The target is cytokinin riboside 5'-monophosphate phosphoribohydrolase from Mycobacterium marinum.

Target sequence: MTAKSDEPGRWTVAVYCAAAPTHPELLELAGAVGAAIAARGWTLVWGGGHVSAMGAVSSAARAHGGWTVGVIPKMLVHRELADHDADELVVTETMWERKQVMEDRANAFITLPGGVGTLDELLDVWTEGYLGMHDKSIVVLDPWGHFDGLRAWLSELADTGYVSRTAMERLIVVDNLDDALQACAPG

Starting minibinder sequence: SSLGDRARDAAIEAAMVPLEVLDDEFQVRDGRRKRGEASDDDERRMAELDALKAPYIIFIGELM

Modelled complex:
């Protein structure tokens, strides 16, 4: 067995992604992200689910020998939803606490195409970042323009002064996996 | 976002109730299957239960 153990100081990347049914291309991307995190010897932190993109990222990371840390609220600990094969499953009381634990555990964040829940997670870490609560990399991996509308709207907010240049600079949007991993890597 | 998170928690908790009821029945029948004791009725009903659970799993997944 490879040295599959959690070591203090192991670089940790949180992945925000969909748990609702999605396109096969997103499942493939999520799997590639999980595998790549594992291949670099990094720890994966994710939402603890075994469905859709969440399941793809965690199963691929585990299949490649990565340490997987799922963070899931108590009400979602159910055989249909939770990944009980996670190397560590951190159970929280609420969705808010789940977001906090994921944020605290991670050294960097990757957001994949997803819905409103994924956006909630992204905006939370982005807001905290530009308020100076952390200096962690905030990466959006968007090979297909899923976030183009959001980015256009954010540019308008920046042009009109609702979003600062400093805030915009904290958001790293890339269109391929290698660039996402490079942006997440330790300094 | 604490208020929004509480609303999301409540919606998930509400959807979990019917999911758990359906899954509890599924597990009873599956226990018989694992012992080699499942009837044709058990097999048919488990397929129906999977179909009935699906929309709750999807809804919860949208909120996860």

All structures and binding effects described here are computed rather than measured, and they may be mistaken.

The first variant, Q27R, is predicted to bind worse than the starting design. Q27, on binder helix 1, rests against target R79, and with arginine in its place the binder cannot be positioned reliably. Repulsion between the two positive side chains is a plausible cause. The starting design is kept.

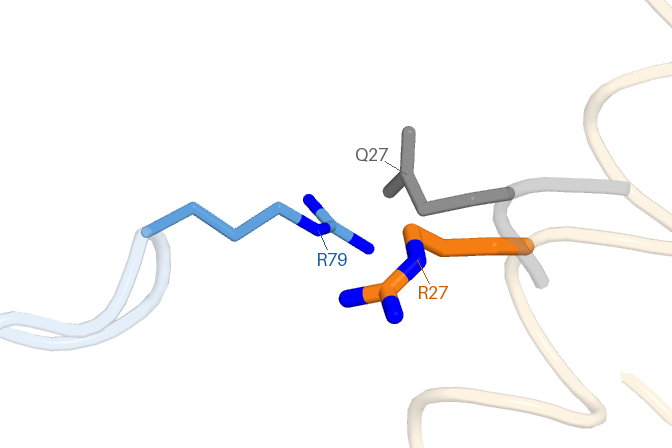
Q27R beside target R79, with the old side chain in gray, the new one in orange and the target residue in blue. Only one of the repeated predictions is pictured each time, with dashes for its possible hydrogen bonds; the discussion ignores those that don't recur across predictions.

D5L/D23E is predicted to destabilize the complex. In helix 1 of the starting design, D5 touches target W96 and forms a salt bridge with K99, while D23 hydrogen-bonds to target H78 and pairs with R79. Leucine cannot form a salt bridge, and the longer glutamate may fit its site poorly, but the modelled arrangement is too uncertain to implicate either. Both mutations are dropped.

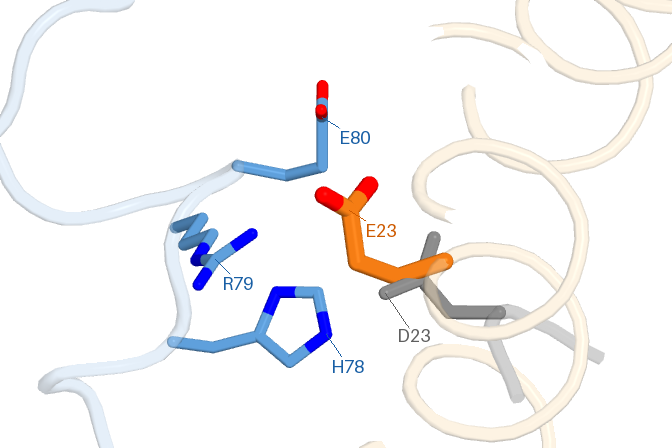
D23E with target H78, R79 and E80.

D5S/D50E gives a predicted loss relative to the starting design and is not retained. Serine gives up the salt bridge to target K99, and glutamate at binder position 50, on helix 2, lengthens an acidic side chain already near target E80. This could increase repulsion, although no dependable binding geometry emerges to confirm it.

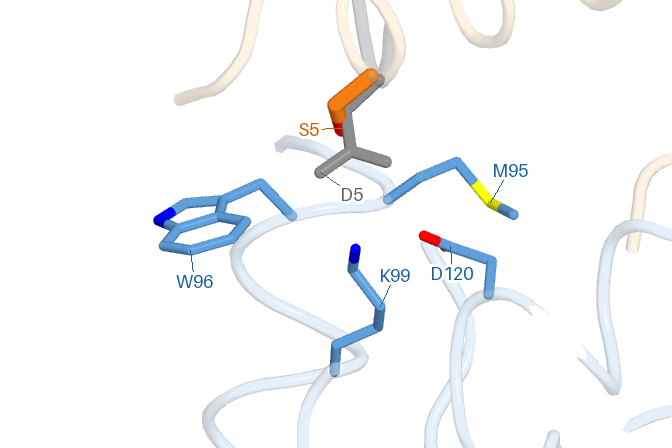
D5S with target M95, W96, K99 and D120.

D5S/I57L is predicted to bind slightly better than the starting design. S5 only grazes target W96 and loses both the attraction to K99 and the unfavorable proximity to D120, while binder R8 loses contact with target M95. On helix 2, L57 keeps the contact that isoleucine makes with target E80 and also reaches L81. Because D5S appears in the previous variant too, this added nonpolar contact is a reasonable explanation, but neither mutation is tested alone. The pair becomes the best design so far.

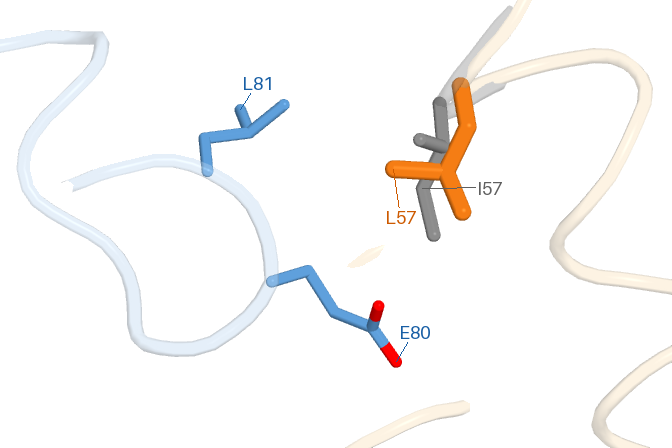
I57L next to target E80 and L81.

With V28E, predicted binding is about the same as for the best design so far. Neither valine nor glutamate at this helix 1 position makes a lasting contact with the target, so the new charge probably has little to act on. V28 stays.

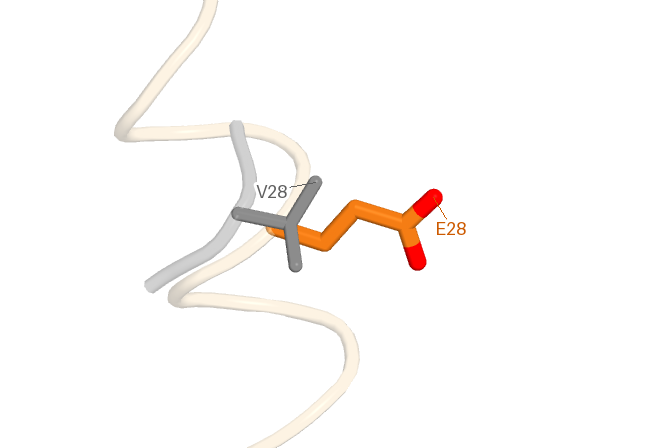
V28E, with no target residue near enough to be shown.

The D9L/E13F variant is expected to be a far weaker binder and is set aside. On helix 1, D9 lies against target M75, T94 and M95 and hydrogen-bonds to the M95 backbone, while E13 touches target M75. The variant has no well-defined placement on the target. Leucine's side chain cannot accept that hydrogen bond, which may matter, but its effect cannot be separated from that of the bulky phenylalanine.

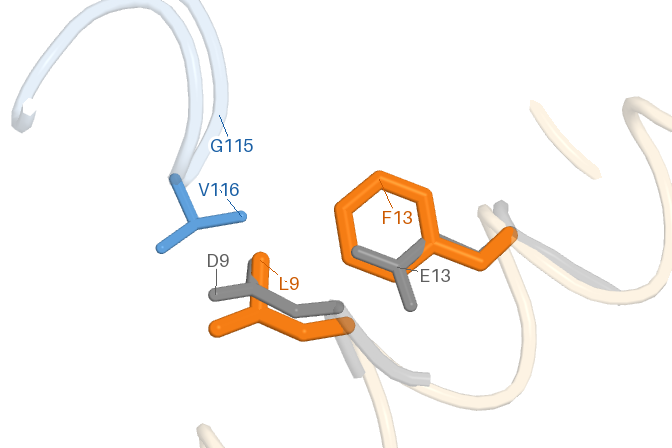
D9L/E13F with target G115 and V116, the old binder superimposed on the new pose.

V21A is predicted to stabilize the complex. Neither side chain at this helix 1 position touches the target consistently, so the contacts do not explain the gain. Alanine favors helices more than the β-branched valine does, and might help indirectly by steadying the binder. V21A joins D5S/I57L in the best design so far.

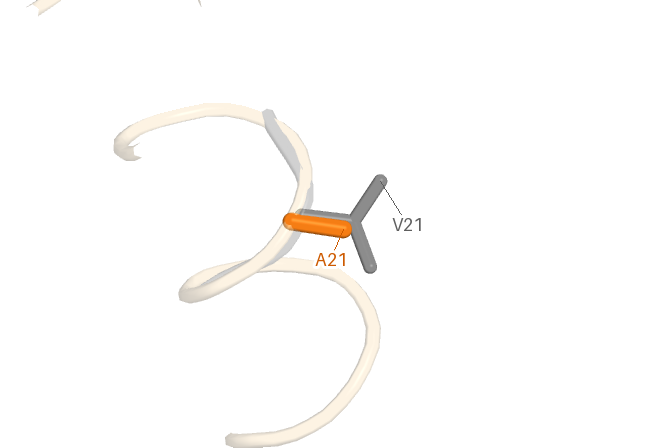
V21A, with no target residue within drawing range.

E20I brings a predicted gain. In the best design so far, E20 on helix 1 sits against target H78, and isoleucine keeps the same partner. A nonpolar side chain may cover the histidine ring better, without the cost of partly burying a carboxylate. The mutation is carried forward.

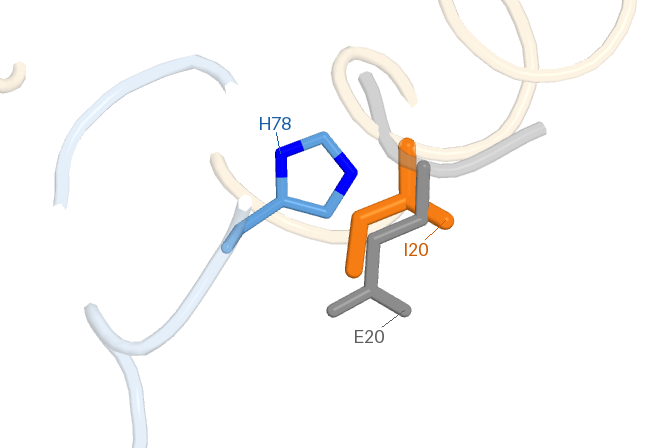
E20I alongside target H78.

M16G is predicted to destabilize the complex greatly. Binder M16, a helical turn from I20, nestles against target H78 and L81, and without it the binder's position becomes uncertain. Glycine removes the side chain and also tends to loosen helices, and either effect could account for the loss. M16 is retained.

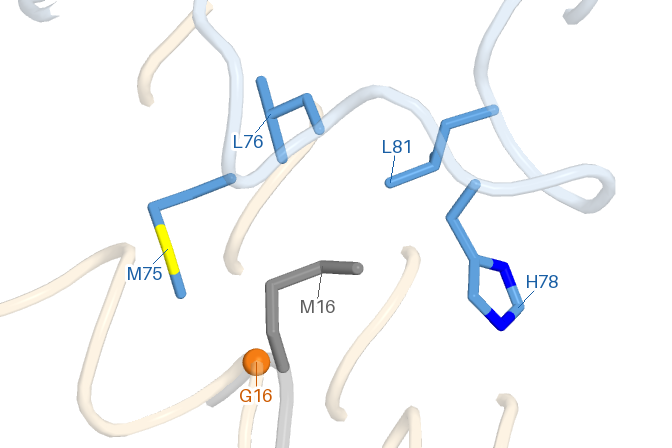
M16G with target M75, L76, H78 and L81.

G31A leaves predicted binding essentially unchanged. This helix 1 position has no persistent target partner with either residue. Elsewhere, binder R8 comes near the like-charged target R98. Any benefit of alanine to the helix appears to be small or offset, and the mutation is not adopted.

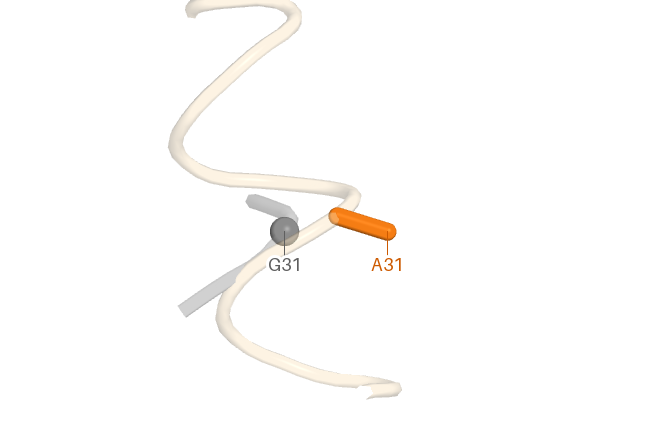
G31A, with no target residue close enough to appear.

For L63I, the prediction is neither a clear gain nor a clear loss. Both isomers, at the end of binder helix 2, only brush target M95. Binder D23 regains the hydrogen bond to target H78 seen in the starting design, and the backbones of binder G61 and target A20 form another. These additions bring no evident net benefit, and L63 stays.

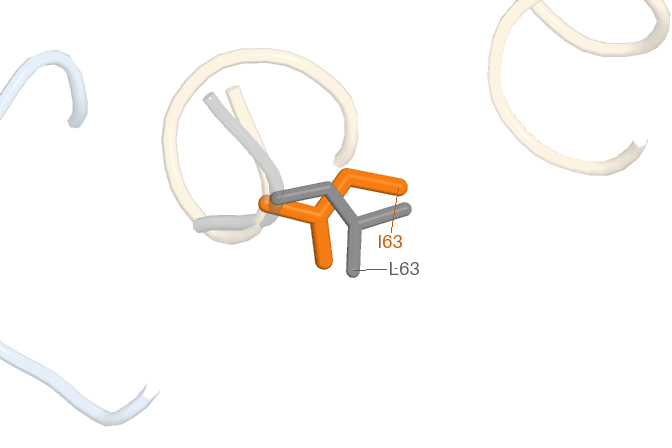
L63I, shown without target residues because none is close enough.

I12W is predicted to bind far worse. I12, on helix 1, fits against the hydrophobic target residues M75, L76 and M95. Tryptophan touches the same residues, and binder I60 gains a contact with target L76, but binder D9 loses its contacts with target T94 and M95, including the backbone hydrogen bond. The large indole probably pushes this part of the helix away from the target. Isoleucine is kept.

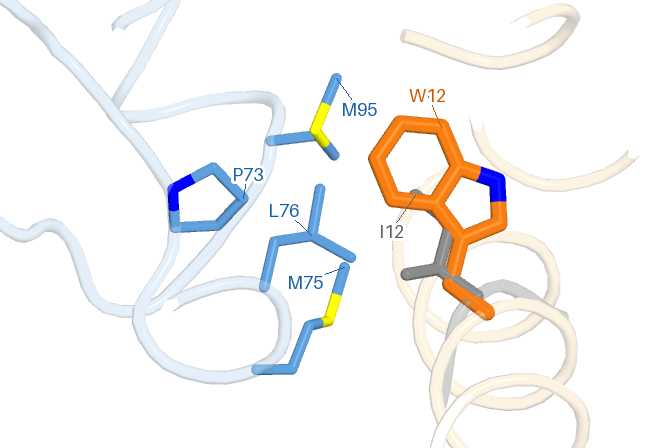
I12W among target P73, M75, L76 and M95.

D9W produces a large predicted loss and is discarded. It replaces the aspartate that contacts target M75 and T94 and hydrogen-bonds to the M95 backbone, and no reliable docked arrangement remains. Together with D9L/E13F, this suggests that the site needs a small hydrogen-bond acceptor, for which a larger hydrophobic group is no substitute despite the neighboring methionines.

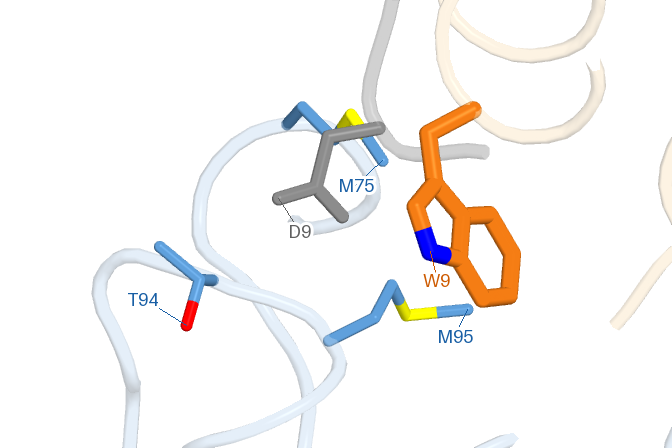
D9W with target M75, T94 and M95.

E13K is predicted to bind about as well as the best design so far. Glutamate and lysine at this helix 1 position both lean on target M75. Tolerance of the charge reversal suggests that the contact relies on the aliphatic stretch common to both side chains. The design keeps E13.

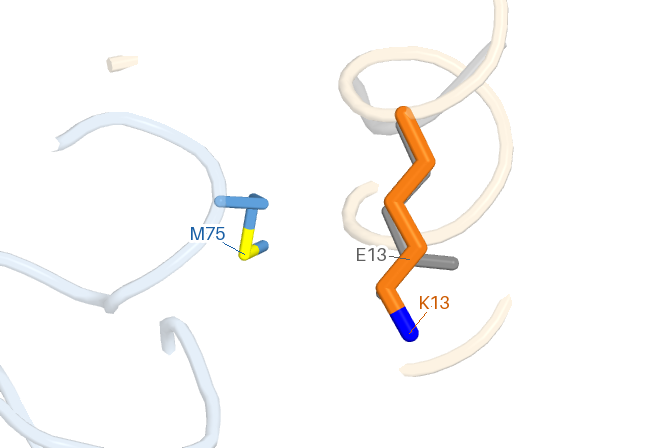
E13K next to target M75.

M64F has no appreciable effect on the predicted stability of the complex. M64, in the binder's C-terminal loop, contacts target A19, M54 and L76, and its backbone hydrogen-bonds to target R98. Phenylalanine preserves all of this and extends its packing to target G49, I72, L81 and R98. The pocket seems to have room for a ring, but the contacts do not explain why filling it further brings no advantage. M64 remains.

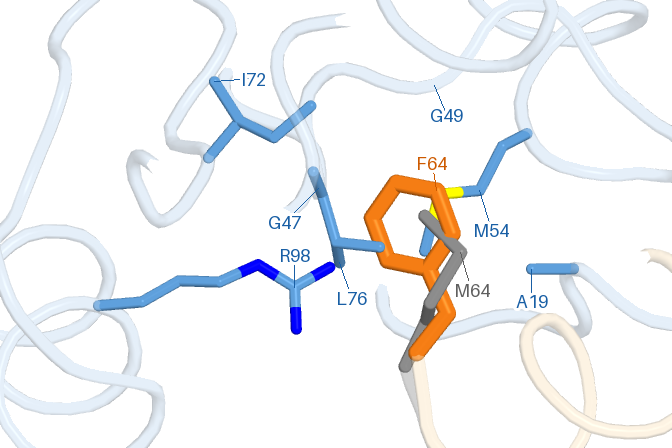
M64F surrounded by target A19, G47, G49, M54, I72, L76 and R98.

R6E/D40E is expected to be neither a stronger nor a weaker binder. Position 6 on helix 1 and position 40 on helix 2 make no sustained target contact before or after mutation, which probably explains why a charge reversal and a conservative exchange together have so little effect. Neither is carried forward.

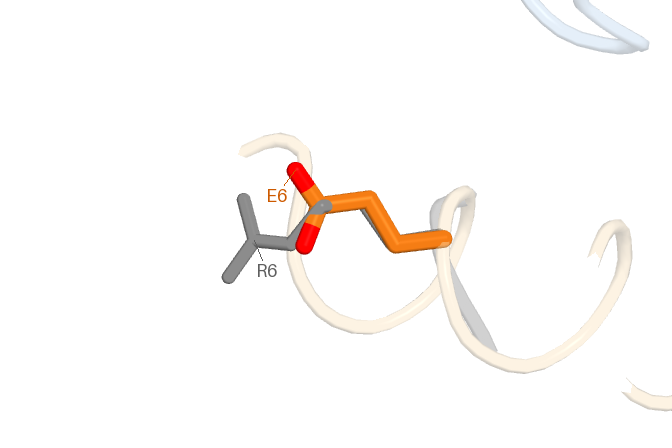
R6E, with no target residue near enough to be drawn.

The best design overall is D5S/E20I/V21A/I57L. It is predicted to bind far better than the starting design, and its interface is modelled with moderate confidence.

Final sequence: SSLGSRARDAAIEAAMVPLIALDDEFQVRDGRRKRGEASDDDERRMAELDALKAPYLIFIGELM

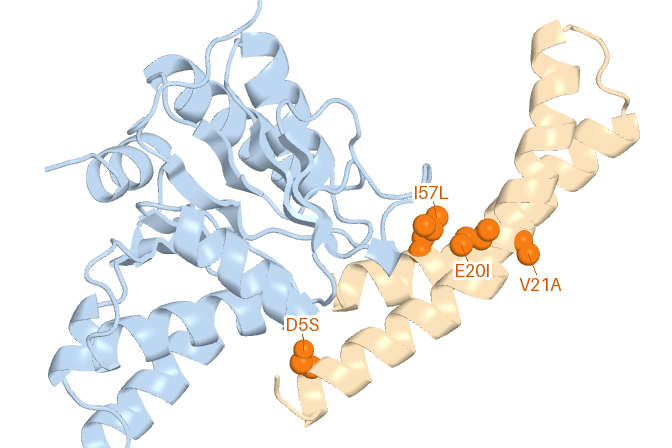
The whole final complex, with the target in pale blue, the binder in pale orange and the side chains that differ from the start as orange spheres.

The predictions favor a binder that lays helix 1 across target M75, L76 and M95 and along the loop from H78 to L81. Binder positions 9, 12 and 16 appear to carry this interface: aspartate at 9 to accept a hydrogen bond from the target M95 backbone, a medium-sized aliphatic residue at 12, and a hydrophobic side chain such as methionine at 16 to meet target H78 and L81. Isoleucine is favored over glutamate at binder position 20, against target H78, and alanine over valine at position 21, outside the contact surface. Position 13 accepts a long side chain of either charge.

On helix 2, the favored design has L57 and I60 against target L81, although the slight predicted gain with leucine is seen only together with D5S. At the binder's C terminus, methionine and phenylalanine serve about equally. The modelled complex also retains salt bridges from binder R8, D23 and K53 to target D120, R79 and E80, respectively, none of which is tested in isolation.

The predictions argue against bulky hydrophobic residues at binder position 9, tryptophan at 12, glycine at 16 and arginine at 27, beside target R79. They also disfavor D5L/D23E and D5S/D50E as pairs. Additional contacts, as with L63I and M64F, do not by themselves ensure a predicted gain.